Designing a nanobody against cytochrome c-552

The target is cytochrome c-552, a bacterial electron-transfer protein. The site combines a short helical stretch with neighbouring loops.

Target sequence: MRRLLPFIFLAGLFALGQSPGAKLYSANCQSCHQATGQGIPGAFPPLTHLDKVVQAKGGREYLIRVVLYGLQGPLTVEGKTYNGVMPPFRQLKDEEVANLLNHVLATFAKSKAKPITAQEVKAQRAKPLSPQEVLKSRPPVK

Starting nanobody: DVQLQESGGGLVQAGGSLRLSCAASGSVSSILMMGWWRQAPGKEREFVARILNDGDTILADSVKGRFTISIDSAENTLALQMNRLKPEDTAVYYCFAIRSRVYWGQGTQVTVSS

Structure prediction before any mutation:
Amino acid sequence: MRRLLPFIFLAGLFALGQSPGAKLYSANCQSCHQATGQGIPGAFPPLTHLDKVVQAKGGREYLIRVVLYGLQGPLTVEGKTYNGVMPPFRQLKDEEVANLLNHVLATFAKSKAKPITAQEVKAQRAKPLSPQEVLKSRPPVK
Amino acid sequence: DVQLQESGGGLVQAGGSLRLSCAASGSVSSILMMGWWRQAPGKEREFVARILNDGDTILADSVKGRFTISIDSAENTLALQMNRLKPEDTAVYYCFAIRSRVYWGQGTQVTVSS
């Protein structure tokens, strides 16, 4: 039983769980969207549907805008309406926004989409929108 | 920056009432959302209620009909009126606010005895 040691396995798991995107999610998003991105019914939408969003035309740009500029107003996620406010996170660097979104998409939405790039974030930072205008730019998904 | 300070917690018998307050100071005119979360020992934080700057409110299903959230604009204070309290409502209650980021208070203990 020399190295059936959970400590080595736990050390590896701990290192995996400390990715930059996971840290950014924990610090900025988890209190509202919860540990597994499940949200809170009626108050904060789940993040598990975002594969459909990111795959839609304009969806990558939309998700970047949501993080940069926030989101305000009613939106329907899988037949349920959410009316709320998501704050902007403009203070995050372009690479940090990309890392955060890629963590959310891979981990909670199980998306196979190409990773969001810092260049895509930079492009959206040049086009500021109000949180209401961001909502209007949402691609047609449920 | 926003600073949040909770008060009004304490010990109460089941069926009783408490009113929590959260005083907001700093850049309060630009706050977009305020609300309450709670944490019982050994559990994750649980959403209780939130109110938007336009007055729209949502309460968690577990507290609907018993709790009311409101803002006193004269004192820049958020309130949570908690009626018909149950032992399951025992937790530390945290005020939060959203402006440029999420701000949290230090929490106030509510204990409901059977």
């Amino acid at each position: 039983m020399r190295r059936l040691l959970p400590f080595i396995f736990l050390a590896g798991l701990f290192a995996l769980g400390q990715s930059p995107g996971a840290k950014l999610y924990s610090a900025n998003c988890q209190s509202c969207h919860q540990a597994t991105g499940q949200g809170i019914p009626g108050a904060f939408p789940p993040l598990t549907h975002l594969d459909k969003v990111v795959q839609a035309k304009g969806g990558r740009e939309y998700l970047i805008r949501v993080v940069l500029y926030g989101l305000q107003g009613p939106l329907t996620v899988e037949g349920k309406t959410y009316n709320g406010v998501m704050p902007p996170f403009r203070q995050l660097k372009d690479e940090e926004v990309a890392n955060l979104l890629n963590h959310v998409l891979a981990t909670f939405a199980k998306s196979k989409a190409k990773p969001i790039t810092a260049q895509e974030v930079k492009a959206q930072r040049a086009k500021p929108l109000s949180p209401q205008e961001v909502l209007k730019s949402r691609p047609p998904v449920k | 920056d926003v600073q949040l300070q909770e008060s009004g917690g304490g010990l109460v018998q089941a069926g009783g009432s408490l009113r929590l307050s959260c005083a907001a100071s700093g850049s309060v005119s630009s706050i977009l959302m305020m609300g309450w979360w709670r944490q019982a020992p050994g559990k994750e934080r649980e959403f209780v209620a939130r109110i938007l700057n336009d007055g729209d409110t949502i309460l968690a299903d577990s507290v609907k009909g018993r709790f009311t959230i409101s803002i006193d604009s004269a004192e820049n204070t958020l309130a949570l009126q908690m009626n018909r309290l149950k032992p399951e409502d025992t937790a530390v209650y945290y005020c939060f606010a959203i402006r440029s980021r999420v701000y949290w208070g230090q929490g106030t203990q509510v204990t409901v005895s059977s």

On the target, the helical part runs from Ala27 to Cys32, and the loops supply Ile40 to Phe44, Gln72, Asn83 to Val85, Pro87 and Pro88. Numbering is sequential along each chain and follows no antibody scheme. All structures and outcomes here are computed predictions, and none comes from an experiment.

1. Q: What happens when the binder's CDR3 takes Arg99 to Tyr?
A: The modelled interaction gets much stronger, and this design becomes the current lead. Neither side chain holds a steady contact with the target. A hydrogen bond appears elsewhere, between binder Glu44 and target Gln30, but the contacts at position 99 do not explain the gain.

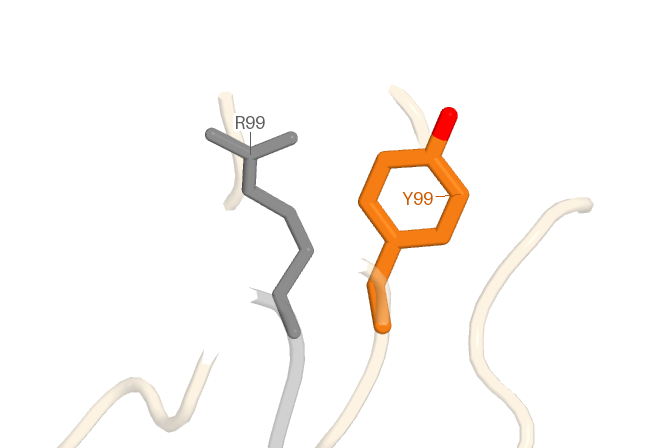
Arg99 to Tyr, with the old side chain gray and the new one orange; target residues, blue in these close-ups, are too distant to appear here. Here and below, any dashes link polar atoms that lie close in one sampled model; a bond that most other predictions lack is treated as absent in the text.

2. Q: How does Ile58 to Pro, in CDR2, fare?
A: It underperforms the current lead in silico and is dropped. Proline rests against target Gly42 and Ala43 just as isoleucine does, so the cost may lie in how its ring constrains the binder's backbone.

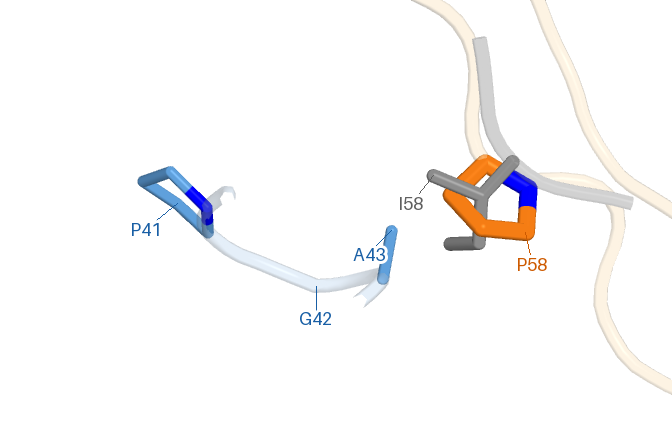
Ile58 to Pro, beside target Pro41, Gly42 and Ala43.

3. Q: And Ile58 to Val?
A: This substitution is expected to help, and it is carried forward. Valine keeps the packing on target Gly42 and Ala43 with one carbon fewer, which may suit a close approach to these small residues. The gain comes even though binder Glu44 loses its hydrogen bond to target Gln30 and binder Val102 loosens from target Pro87.

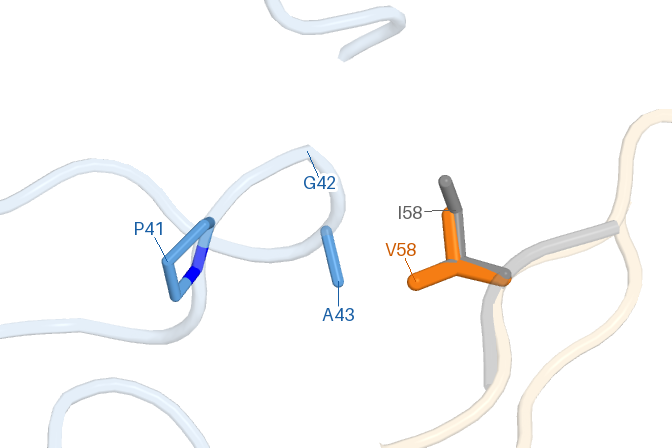
Ile58 to Val, beside target Pro41, Gly42 and Ala43.

4. Q: What does a polar side chain do here, with Val58 to Asn?
A: The modelled interaction gets weaker, so valine stays. Asparagine still lies against target Ala43 but gives up Gly42, suggesting that an amide fits this patch less well than a branched hydrocarbon.

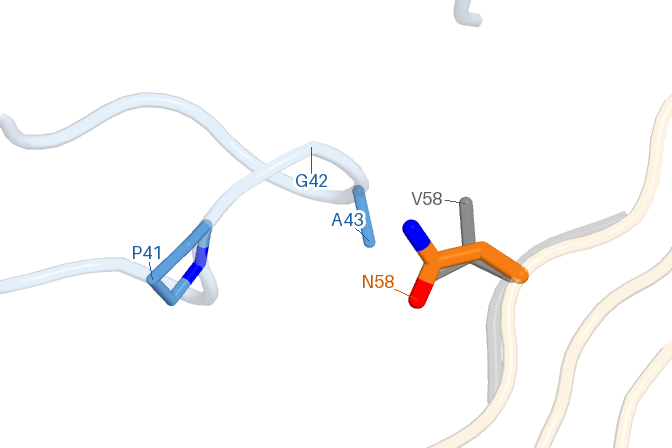
Val58 to Asn, with target Pro41, Gly42 and Ala43.

5. Q: What about Asp56 to Ser, also in CDR2?
A: It is expected to hurt and is not kept. Either residue only grazes target Asn83, and binder Asp54 gains a hydrogen bond to that asparagine. These contacts leave the decline unexplained.

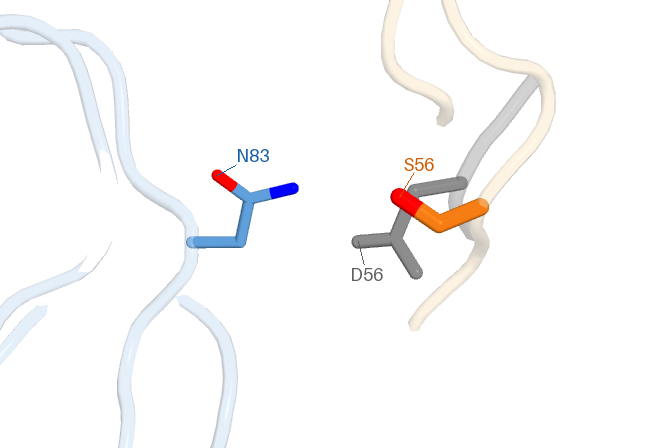
Asp56 to Ser, near target Asn83.

6. Q: What follows from pairing Arg50 to Pro in CDR2 with Ser100 to Trp in CDR3?
A: The pair underperforms by a wide margin in silico and is discarded. In the current lead, Arg50 lightly touches target Gly42, Ala43 and Asn83, while Ser100 brushes target Pro88. The variant cannot be placed reliably on the target. Proline may distort the strand entering CDR2, but this step cannot separate the two substitutions.

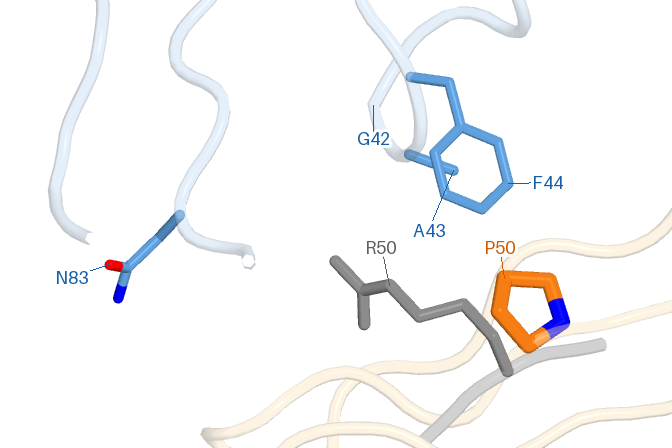
Arg50 to Pro, with target Gly42, Ala43, Phe44 and Asn83.

7. Q: How do Asp56 to Tyr and Ser100 to Met behave together?
A: The modelled interaction gets much weaker, and neither is retained. Tyrosine skims target Asn83 as aspartate does. Methionine extends serine's faint contact with target Pro88 to Pro87 and Arg90. Both may add nonpolar surface without burying it, though the share of each is unknown.

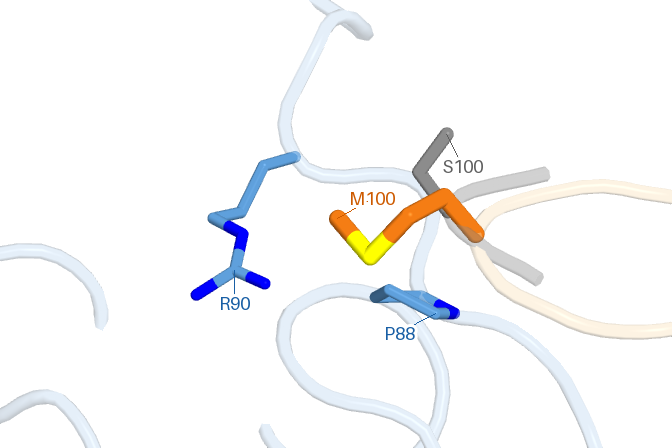
Ser100 to Met, near target Pro88 and Arg90.

8. Q: What is the effect of Arg50 to Gly alone?
A: It is expected to hurt greatly, so arginine remains. Its light contacts with target Gly42, Ala43 and Asn83 give way to an uncertain binding pose. Since those contacts are so modest, the loss may reflect a need for a side chain that supports the binder's local structure.

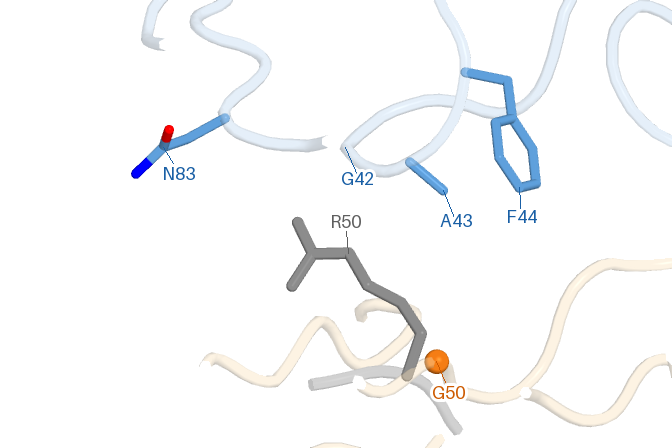
Arg50 to Gly, with target Gly42, Ala43, Phe44 and Asn83.

9. Q: Turning to CDR1, what does Leu32 to Ser do?
A: In silico it underperforms, and the current lead stands. Leucine packs against target Gln72 and Val85, whereas serine reaches only Val85. The shorter, polar side chain probably covers this surface less well.

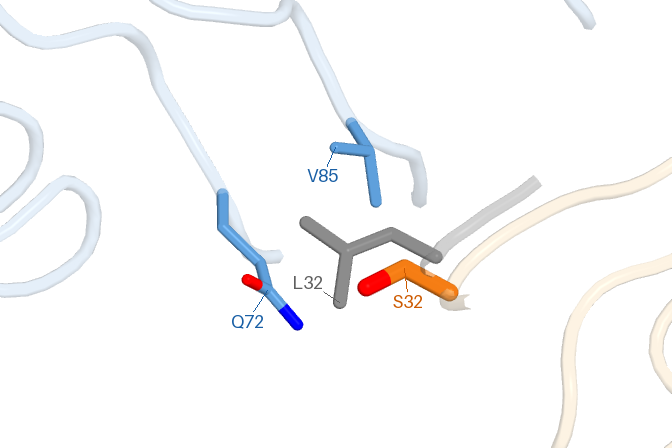
Leu32 to Ser, beside target Gln72 and Val85.

10. Q: What comes of Leu52 to Tyr in CDR2 together with Arg101 to Asn in CDR3?
A: The modelled interaction becomes far weaker, and both are set aside. Beforehand, Leu52 sits against target Asn83 and Arg101 just reaches target Pro87. Afterwards there is no dependable pose to inspect, and either substitution could be responsible.

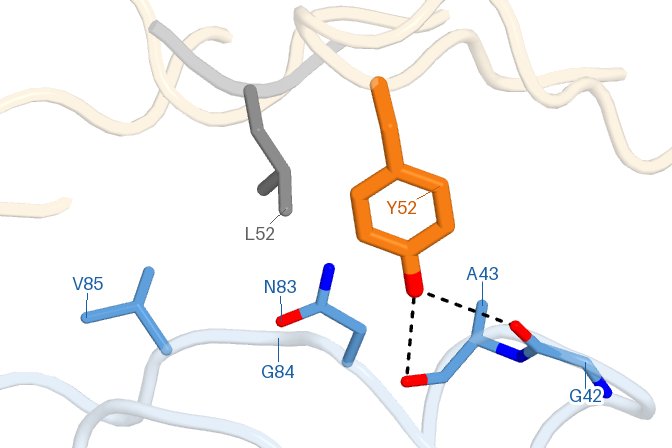
Leu52 to Tyr, with target Gly42, Ala43 and Asn83 to Val85.

11. Q: What about Ser100 to Asp with Val102 to Lys, both in CDR3?
A: This design outperforms the current lead in silico and replaces it. Aspartate, like serine, only brushes target Pro88. Where valine hardly meets target Pro87, lysine packs against it and hydrogen bonds to the backbone of target Asn28. A long hydrocarbon stem ending in an amine plausibly suits that combination, although neither substitution is tested alone.

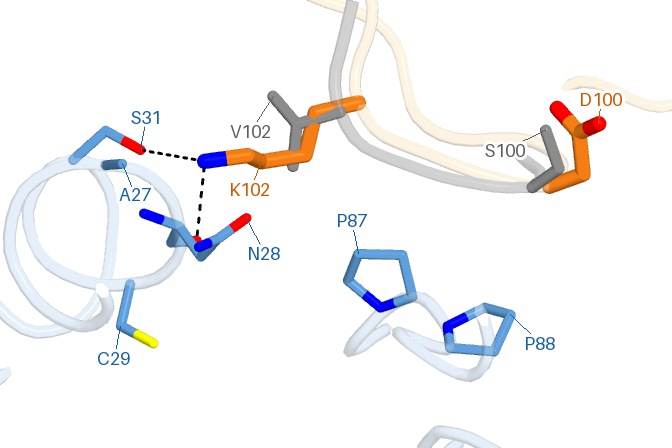
Val102 to Lys and Ser100 to Asp, with target residues including Asn28, Pro87 and Pro88.

12. Q: How does Arg50 to Val compare?
A: The modelled interaction is essentially unchanged, and the current lead is kept. Arginine now hydrogen bonds to the backbone of target Gly42 and Asn83, whereas valine merely grazes Ala43 and Phe44. Binder Trp37 gains packing on target Ser31, while binder Leu52 loses its packing on target Asn83 and Gly84. Arginine's bonds thus appear dispensable, perhaps because valine supports the strand as glycine cannot.

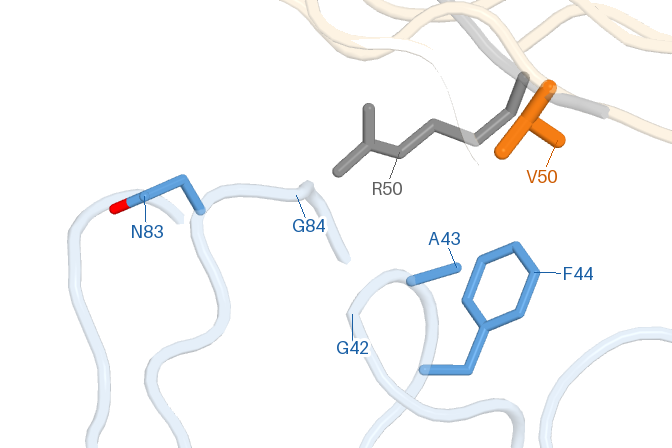
Arg50 to Val, with target Gly42, Ala43, Phe44, Asn83 and Gly84.

13. Q: What does Leu52 to Tyr do by itself?
A: It underperforms heavily in silico, so leucine stays. Leucine fits against target Asn83 and Gly84, but with tyrosine the binder's placement becomes uncertain. The ring may be too bulky here, which could also account for step 10.

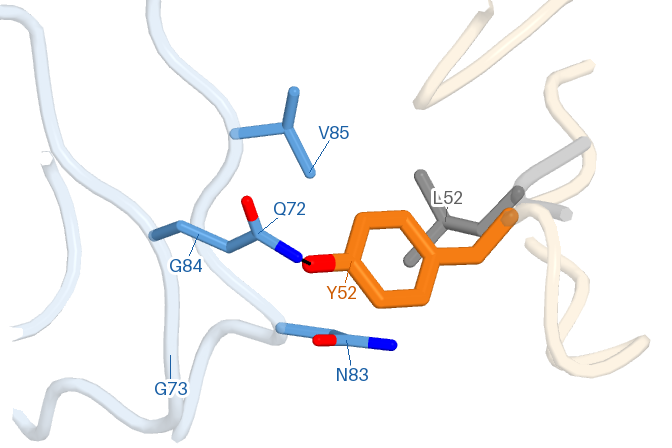
Leu52 to Tyr, with target Gln72, Gly73 and Asn83 to Val85.

14. Q: And Met33 to Trp, in CDR1?
A: The modelled interaction gets far weaker, and methionine is retained. Tryptophan keeps the packing on target Phe44 and Val85 and adds a hydrogen bond to the Val85 backbone. Binder Trp37 gains packing on target Ser31 and Cys32, while binder Arg50 settles against target Ala43 and loses its bond to Asn83. The rigid ring may force a less favorable fit than flexible methionine allows.

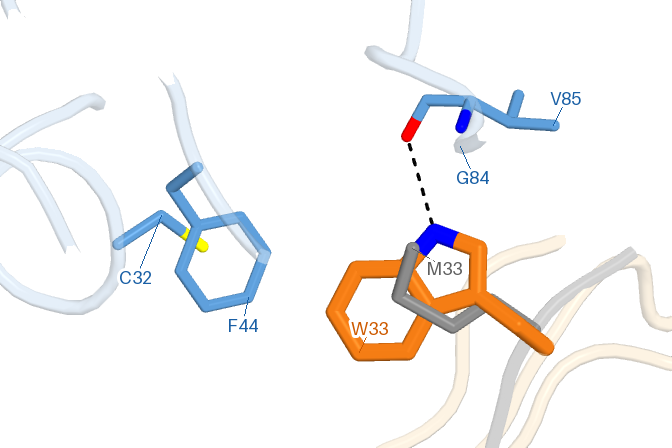
Met33 to Trp, among target Cys32, Phe44, Gly84 and Val85.

15. Q: Back in CDR2, what follows from Val58 to Trp?
A: It is expected to hurt considerably and is rejected. Tryptophan reaches target Ile40 as well as Gly42 and Ala43, binder Phe47 gains packing on Ala43, and binder Asp56 bonds to target Asn83. However, binder Trp37 and Arg50 lose their hydrogen bonds to the backbone of target Ser31 and Gly42, respectively. The added bulk probably shifts the interface.

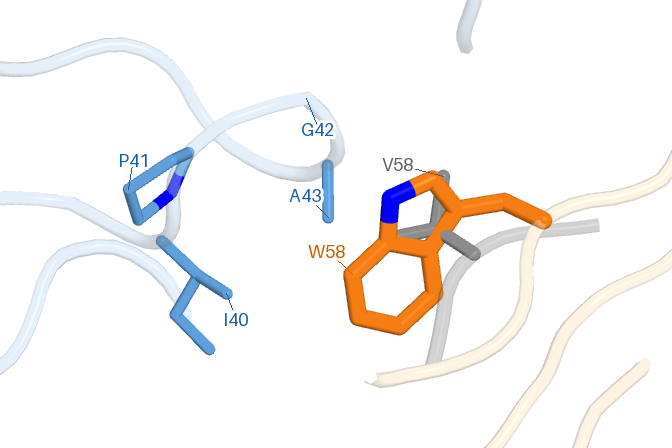
Val58 to Trp, beside target Ile40 to Ala43.

16. Q: What does Asp100 to Leu do in CDR3?
A: In silico it greatly underperforms, and aspartate stays. Both residues make only glancing contact with target Pro88, so contacts do not explain the difference. An exposed position may simply suit a polar side chain better.

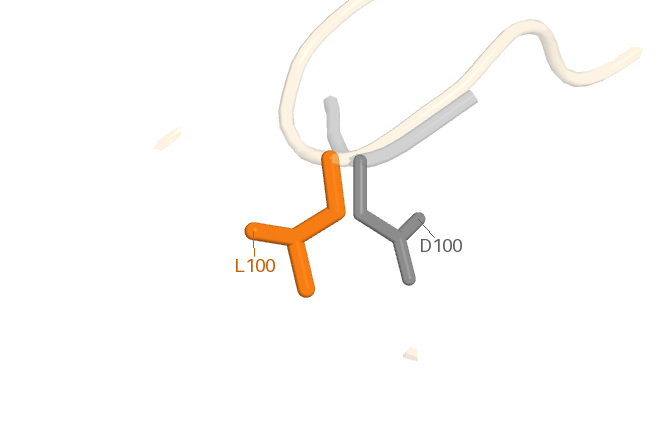
Asp100 to Leu, with no target residue near enough to be drawn.

The best design overall comes from step 11 and carries Ile58 to Val, Arg99 to Tyr, Ser100 to Asp and Val102 to Lys. It far outperforms the starting nanobody in silico, and its interface is predicted with confidence.

Final nanobody: DVQLQESGGGLVQAGGSLRLSCAASGSVSSILMMGWWRQAPGKEREFVARILNDGDTVLADSVKGRFTISIDSAENTLALQMNRLKPEDTAVYYCFAIYDRKYWGQGTQVTVSS

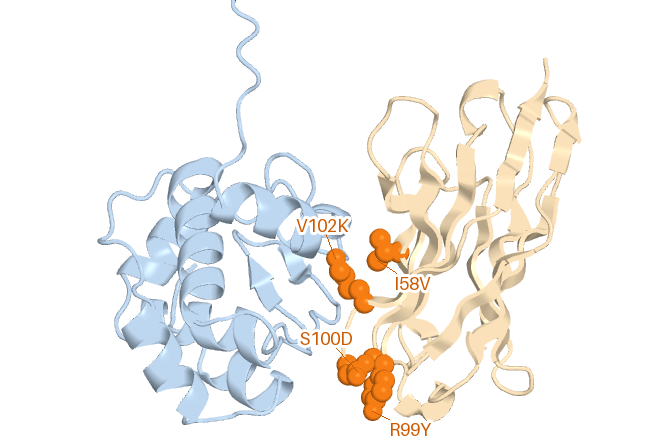
The final complex, with the target pale blue, the binder pale orange and the side chains that differ from the start as orange spheres.

What does this target want from a binder? The predictions favor moderately sized nonpolar side chains against its loops: binder Leu32 on target Val85, Met33 on Phe44 and Val85, Leu52 on Asn83 and Gly84, and a compact Val58 on Gly42 and Ala43. Binder Trp37, Phe47, Ile98 and Trp104 also carry the modelled interface, though no step varies them.

At binder position 50, the predictions accept arginine or valine but disfavor glycine. In CDR3 they favor tyrosine over arginine at 99, and Asp100 paired with Lys102, whose side chain reaches target Pro87 and the Asn28 backbone. They argue against large aromatic rings at binder positions 33, 52 and 58, even where these add contacts, and against proline or asparagine at 58, serine at 32 or 56, and leucine at 100.